Side-chain substitutions in a minibinder against a Streptomyces carrier domain

The target is a carrier domain-containing protein from Streptomyces, and the sequence here may be a single domain of it. Its binding site poses a problem of mixed chemistry: exposed nonpolar side chains lie among glutamates, arginines and a lysine. A binder has to cover the greasy parts while leaving the charged groups with either a partner or access to water.

Target sequence: MTTVQPTEAQITATLKTALTDVLEPADLAHVDLDAIGPHTPLLSLPLDSITLVGAMSRIETEYRVFIPEQKAFAFKTVADLAGFVQERVQAKAARTAQ

Starting minibinder, 87 residues: SIREEIRREAIEKLEELKGELKDNPGLYNRAEAVLEEVKKSKSESKLALVLADLKAAVNGVKVGLDPYDREEMLTEIFTTAYNILRQ

This is the structural model for those sequences.
Amino acid sequence: MTTVQPTEAQITATLKTALTDVLEPADLAHVDLDAIGPHTPLLSLPLDSITLVGAMSRIETEYRVFIPEQKAFAFKTVADLAGFVQERVQAKAARTAQ
Amino acid sequence: SIREEIRREAIEKLEELKGELKDNPGLYNRAEAVLEEVKKSKSESKLALVLADLKAAVNGVKVGLDPYDREEMLTEIFTTAYNILRQ
């Protein structure tokens, strides 16, 4: 039995929800959630170190994976984040299948 | 004060994590080391970042990360928190 891998679109949607959860209203007001997609640079989002950790924690919770903090700071785009999550889900599934 | 409230919450999260680590002396001792640094730190900004990391760790334990990911998470978060507070 293989675990269904989350899609890039699903992970992007989870990120949008995480932003609404972690950003103060003043910062969130500057974010066009509908414009966020795989090409969106993560540095274009109004995340500081604390809110970045919080947003990644929401994603970790949803997919039950760990995103190392150093890695989170290295993602360039939403697609990079999504690909990393997909890889971690696959790795977890491989460990569980054995 | 805001700093002391942050410190109190960080201590609370660390004690919660230690409760999950009674059978893991290595990680338990790392959590103890972080706790000592949290008690000593005078920096609101360092304590705030450490608290965010500790909240993420508590959430990871609660959602039931597999043992490999859980060990990696706790090791990294305690190491990072220790280093932040010692700078």

All structures and outcomes here are computed predictions, plausible but untested by experiment.

In the starting design, binder helix 3 lies along the target from S49 to R64. The following loop and helix 4 meet target R64, V65, F66, R88 and R95. Each mutant is made from the best design so far, called the parent, and is compared with it.

Mutant 1. A48S, in binder helix 3, comes out far behind the parent in the prediction. The alanine only grazes target I50, yet with serine the binder has no dependable placement on the target. A hydroxyl may be unwelcome beside the nonpolar isoleucine, but so light a contact hardly explains the size of the loss.

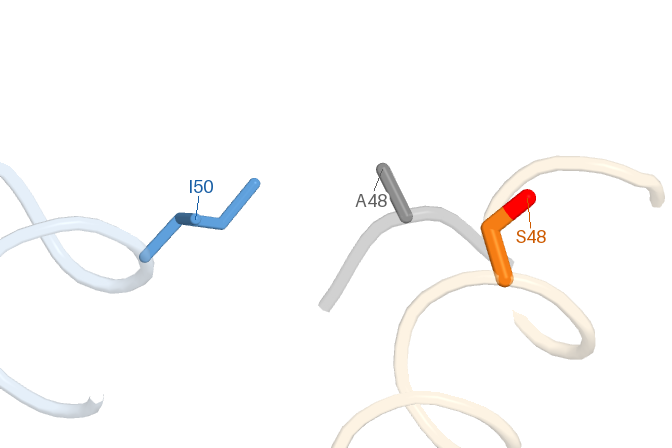
Binder A48S beside target I50, with the old side chain in gray, the new one in orange and the target in blue. Only one of the repeated predictions is pictured each time, with dashes for its possible hydrogen bonds; the description keeps to bonds found in a majority of the models.

Mutant 2. L65K, in the binder loop, falls far behind in the prediction. Leucine rests against target R64 and V65, whereas the lysine mutant yields no reliable complex. The substitution puts a positive charge in place of a nonpolar side chain next to an arginine, which probably costs packing and may add repulsion.

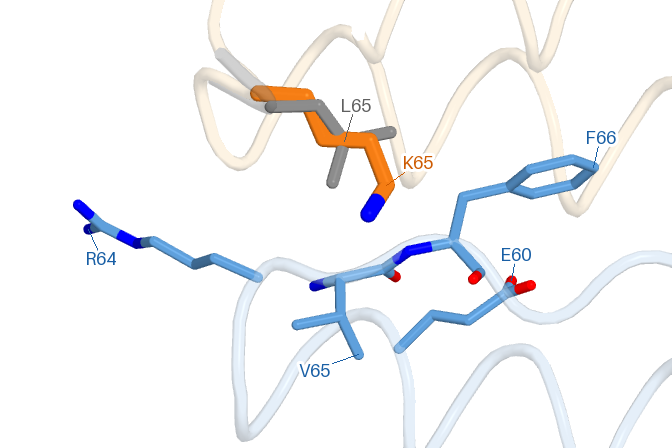
Binder L65K laid onto the parent's pose, with target E60, R64, V65 and F66.

Mutant 3. E76S, in helix 4, comes out far ahead in the prediction. Both glutamate and serine lie against target F66, so no new contact accounts for the gain. A likely reading is that holding a carboxylate beside the aromatic ring carries a desolvation cost that the small, neutral serine largely avoids. This mutant becomes the parent.

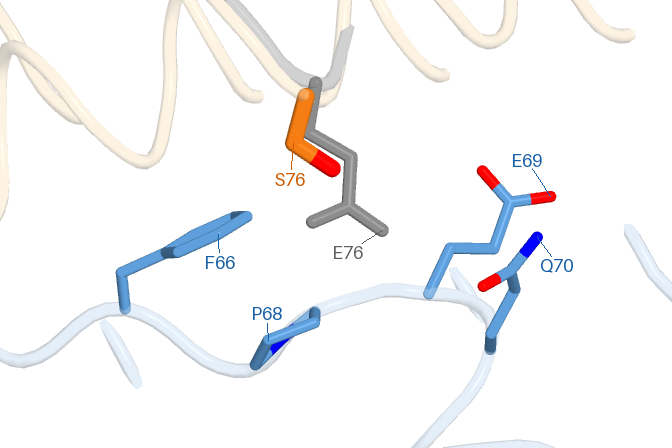
Binder E76S with target F66, P68, E69 and Q70.

Mutant 4. D69E, in helix 4, puts the design far behind in the prediction. Aspartate forms salt bridges with target R88 and R95. Glutamate, one methylene longer, instead pairs with target K92, lies against K92 and F66, and hydrogen bonds to the F66 backbone. The whole binder shifts: its K62 reaches target E60 and F66, and its G64 backbone bonds to target K92. Meanwhile binder L49 leaves target S49 and I50, and binder N59 loses its hydrogen bond to target S57. The new contacts apparently cannot make up for those given up.

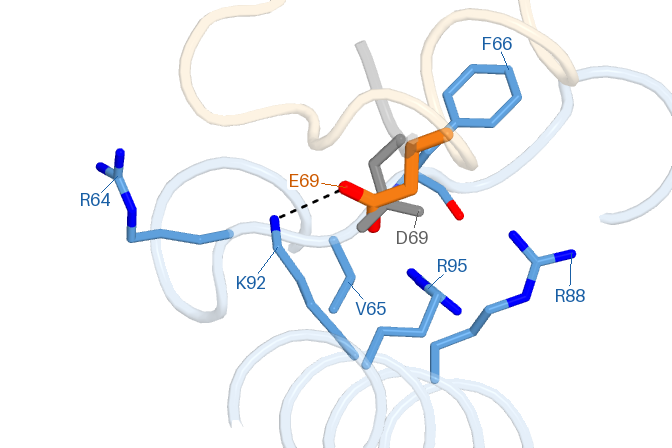
Binder D69E with target F66, R88, K92 and R95 among the residues drawn.

Mutant 5. With V63A, at the end of helix 3, the design moves ahead in the prediction. Alanine keeps the contact that valine makes with target T61. It also shows a backbone hydrogen bond to target R64, seen in the starting design but not in the parent. The smaller side chain may let the helix end settle more comfortably. V63A is carried forward with E76S.

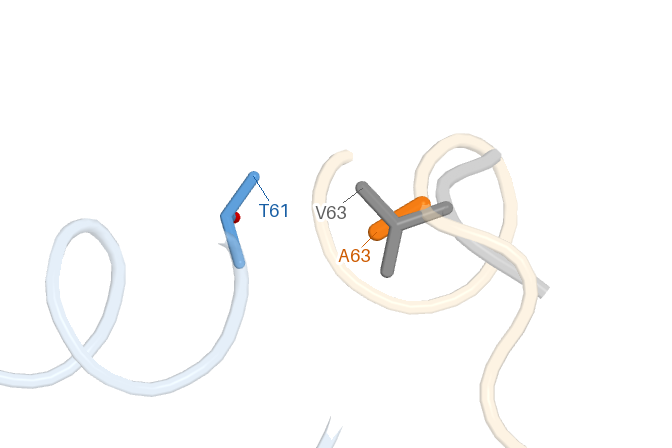
Binder V63A beside target T61.

Mutant 6. Y68A, in helix 4, lands far behind in the prediction. Tyrosine leans on target R95, and with alanine the bound arrangement becomes uncertain. An aromatic ring offers an arginine a broad surface, which a methyl group presumably cannot replace.

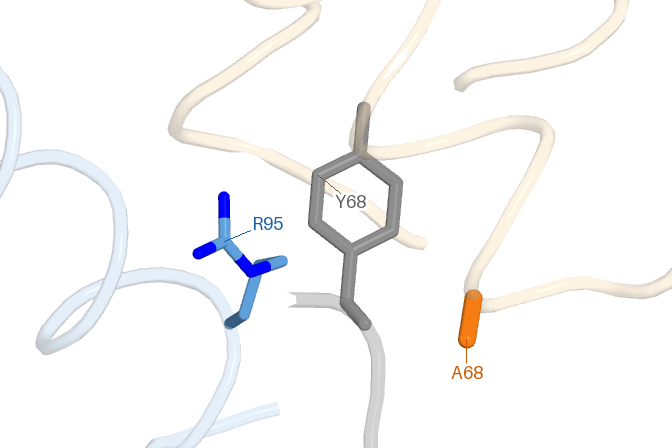
Binder Y68A beside target R95.

Mutant 7. The prediction places the loop substitution D66T far behind the parent. Aspartate makes a salt bridge with target R95, while the threonine mutant cannot be positioned with confidence. Loss of the charge is the simplest explanation, although a beta-branched residue may also alter the loop's shape.

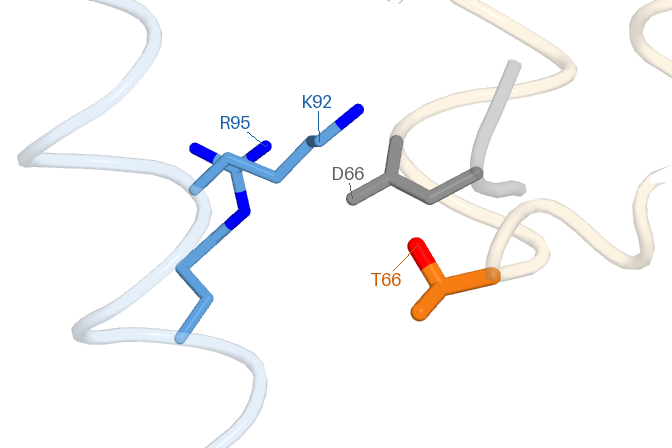
Binder D66T with target K92 and R95.

Mutant 8. Y68Q, in helix 4, comes out far behind in the prediction. The ring that lies against target R95 is gone, and no trustworthy complex emerges. Glutamine is longer than alanine and can form hydrogen bonds, but neither stands in for tyrosine, which suggests that the flat aromatic face matters.

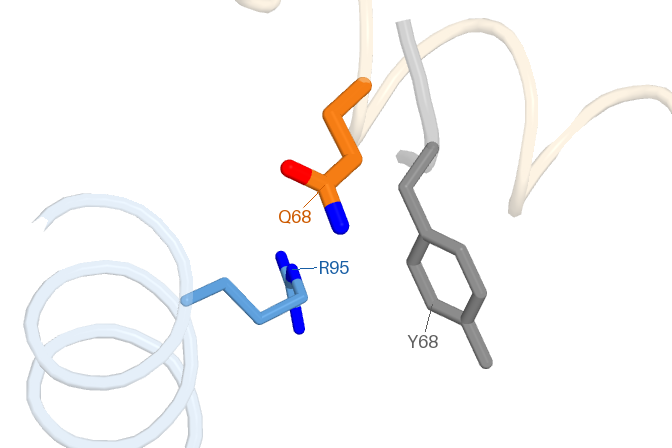
Binder Y68Q beside target R95.

Mutant 9. L65Y, in the loop, ends up far behind in the prediction. Leucine fits against target R64 and V65, but tyrosine leaves the binding mode unresolved. Since tyrosine is neutral, charge cannot be the only concern at this position. Its rigid ring may simply be the wrong shape.

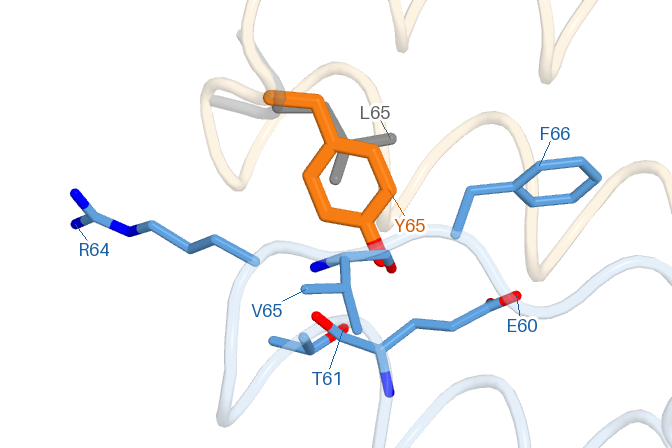
Binder L65Y laid onto the parent's pose, with target E60, T61, R64, V65 and F66.

Mutant 10. A63Y, at the end of helix 3, drops far behind in the prediction. Tyrosine still touches target T61, and binder L65 gains contact with target F66, but the backbone hydrogen bond to target R64 disappears. Alanine now outranks both valine and tyrosine, suggesting that bulk here hinders the backbone's approach.

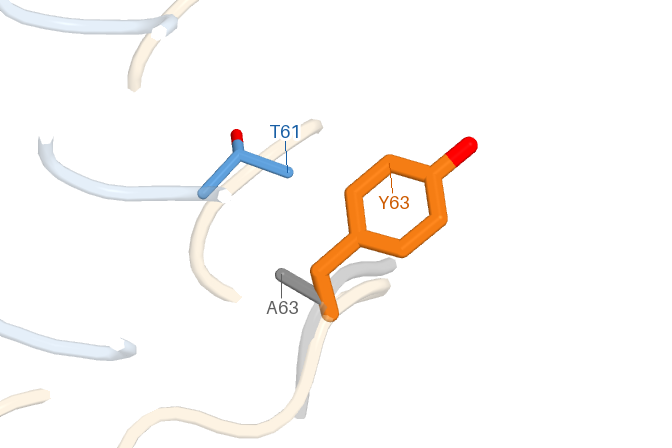
Binder A63Y beside target T61.

Mutant 11. For E72D, in helix 4, the predicted result is far behind the parent. Glutamate both lies along target F66 and forms a salt bridge with target R88. Aspartate keeps the charge but gives no convincing placement, probably because it is too short to serve both partners.

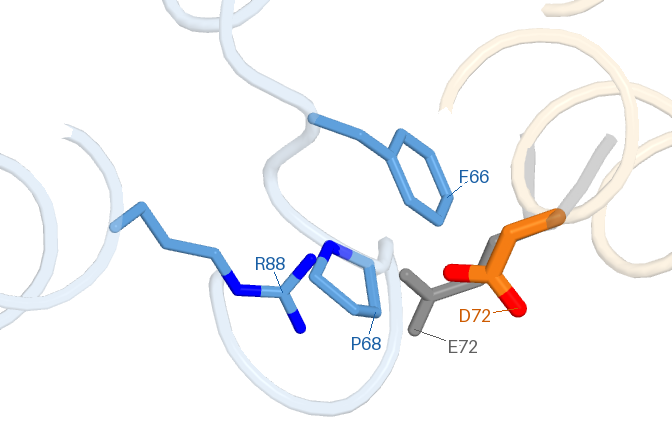
Binder E72D laid onto the parent's pose, with target F66, P68 and R88.

Mutant 12. M73V, in helix 4, finishes far behind in the prediction. Methionine presses against target F66, and with valine the complex is poorly defined. Valine is also nonpolar, but it may lack the reach and flexibility to meet the ring, and its branching is less suited to a helix.

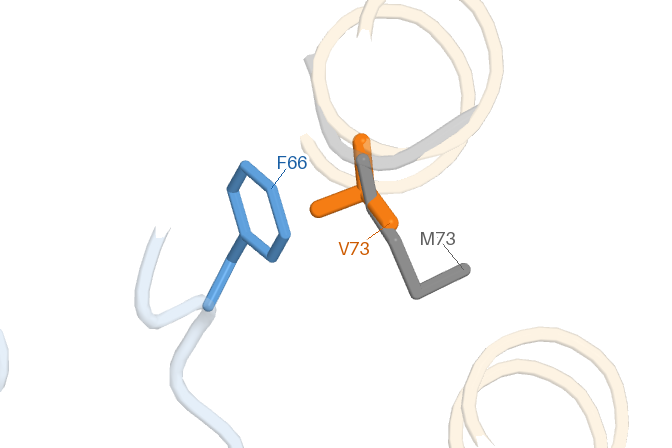
Binder M73V laid onto the parent's pose, beside target F66.

Mutant 13. E72L, in helix 4, leaves the design far behind in the prediction. Leucine could in principle cover target F66, but it cannot replace the salt bridge to target R88, and no reliable arrangement is found. Together with E72D, this implies that the position needs both length and negative charge.

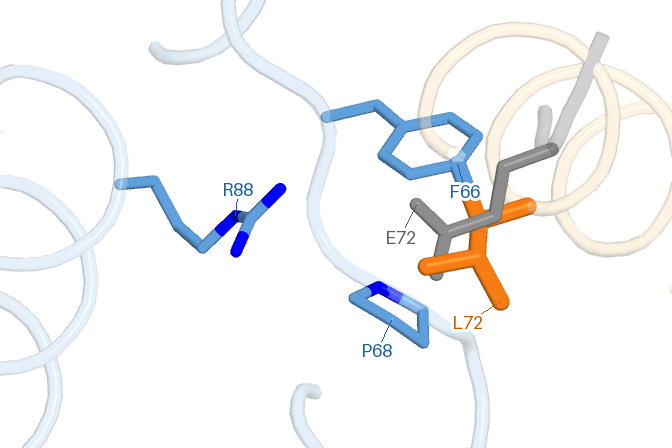
Binder E72L with target F66, P68 and R88.

Mutant 14. A56Y, in helix 3, comes out far behind in the prediction. Alanine brushes target V53, S57 and E60, while the tyrosine mutant has no well-defined seat on the target. Light contact need not mean spare room: the helices probably pass too close here to admit a ring.

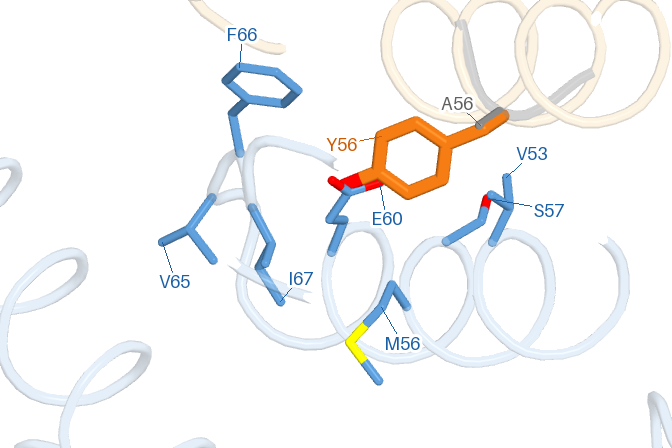
Binder A56Y laid onto the parent's pose, with target residues including V53, M56, S57 and E60.

Mutant 15. D53Y, in helix 3, comes out ahead in the prediction. The aspartate sits near target E69, a like charge. Tyrosine removes that pairing and lies against target V53 and E69, and binder T80 gains a hydrogen bond to the same glutamate. Relief of repulsion and added packing may both contribute. D53Y joins V63A/E76S in the parent.

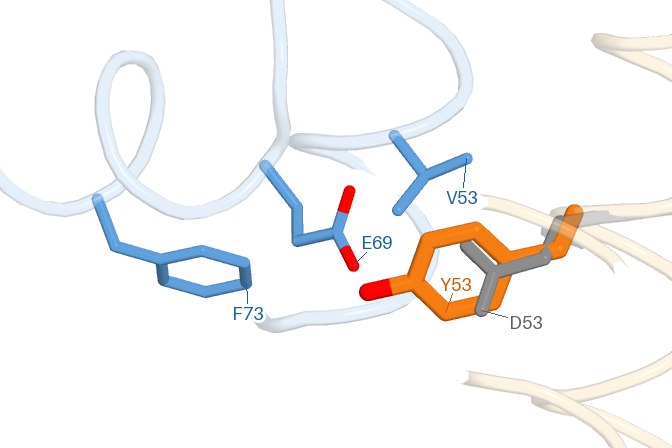
Binder D53Y with target V53, E69 and F73.

Mutant 16. L65K, now made in the loop of the D53Y/V63A/E76S parent, falls far behind in the prediction. Lysine touches target V65 and hydrogen bonds to its backbone, but gives up leucine's contact with target R64. Binder D69 also loses its salt bridge to target R88. A loss in both parents suggests that lysine suits the position itself poorly.

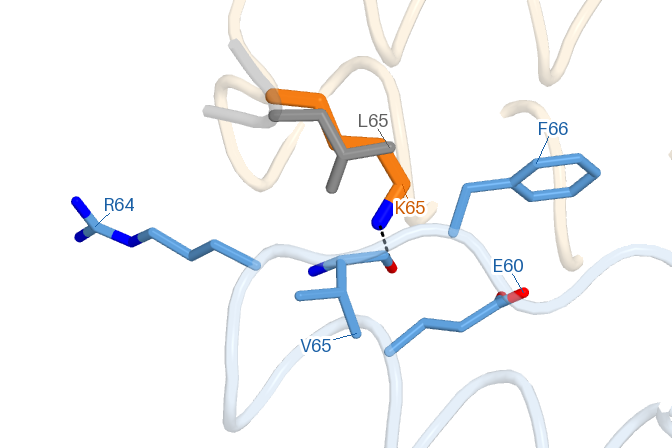
Binder L65K with target E60, R64, V65 and F66.

Mutant 17. Y53H, in helix 3, comes out about level in the prediction. Histidine keeps the contacts with target V53 and E69, although the hydrogen bond from binder T80 to target E69 is lost. That bond therefore seems less important than having a ring in place of the acid. The parent retains tyrosine.

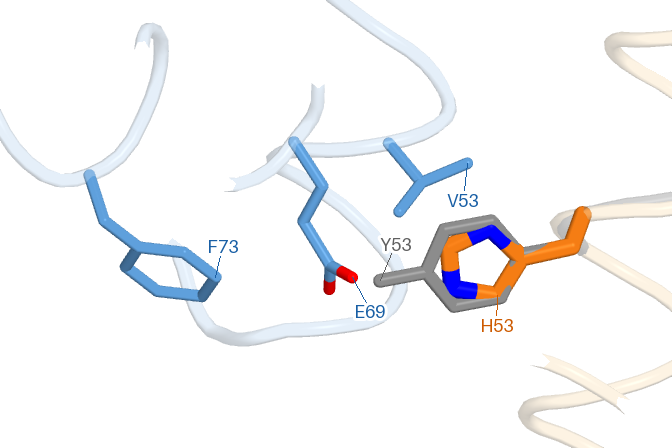
Binder Y53H with target V53, E69 and F73.

Mutant 18. With L65W in the loop, the design is far behind in the prediction. Tryptophan keeps leucine's partners, target R64 and V65, and also reaches E60 and F66. However, binder A63 loses contact with target T61. The large indole may gain its extra surface by prying the neighboring helix end away.

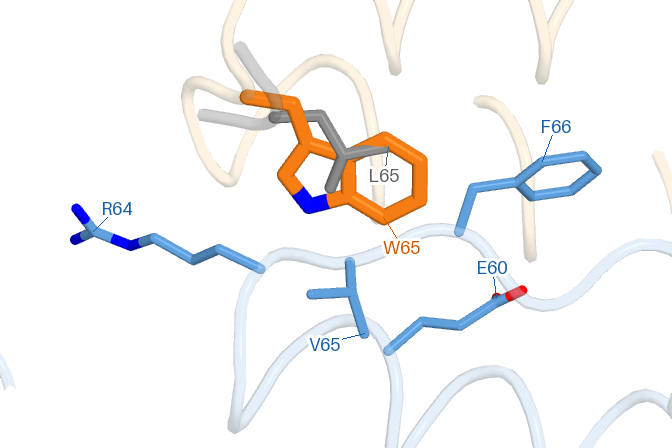
Binder L65W with target E60, R64, V65 and F66.

Mutant 19. D66N, in the loop, comes out behind in the prediction. Aspartate rests on target K92 and pairs with target R95, whereas the similarly sized asparagine only skims them. Binder Y68 also parts from target R95, and binder D69 loses its salt bridges to target R88 and R95. As with D66T, the missing charge is the likely cause, and it appears to steady the neighboring contacts too.

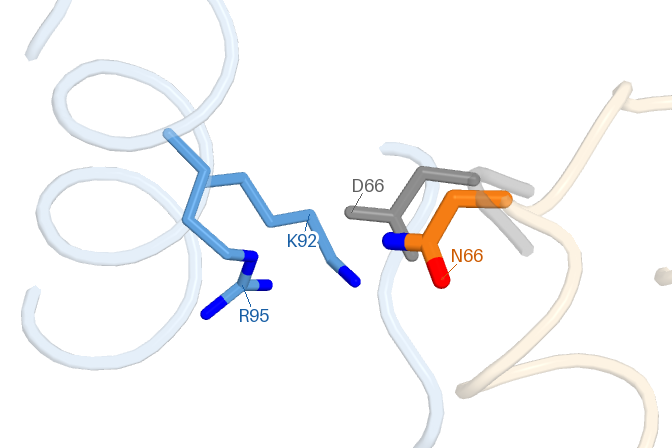
Binder D66N with target K92 and R95.

The best design of the series is D53Y/V63A/E76S. It comes out far ahead of the starting design in the prediction, and its interface is modelled with confidence.

Final sequence: SIREEIRREAIEKLEELKGELKDNPGLYNRAEAVLEEVKKSKSESKLALVLAYLKAAVNGVKAGLDPYDREEMLTSIFTTAYNILRQ

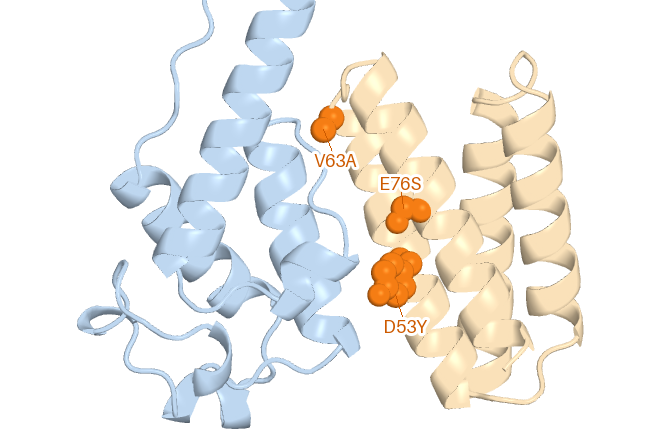
The final complex, with the target in pale blue, the binder in pale orange and the side chains of D53Y/V63A/E76S as orange spheres.

The predictions favor a binder that meets the target's basic patch of R88, K92 and R95 with acids of particular lengths: aspartate at binder positions 66 and 69 and glutamate at 72, supported by the ring of Y68. Around target F66, they favor the flexible binder M73 and a small, neutral serine at 76. Against target R64 and V65, leucine at binder position 65 is preferred to lysine or a large aromatic.

Along binder helix 3, L49 and A52 cover the surface around target I50 and N59 hydrogen bonds to target S57, though no mutant tests these binder positions. The predictions favor alanine at binder positions 48, 56 and 63, and tyrosine or histidine at 53. They count against acids at binder positions 53 and 76, bulk at 56 and 63, and removing or resizing the acids that face the target's arginines.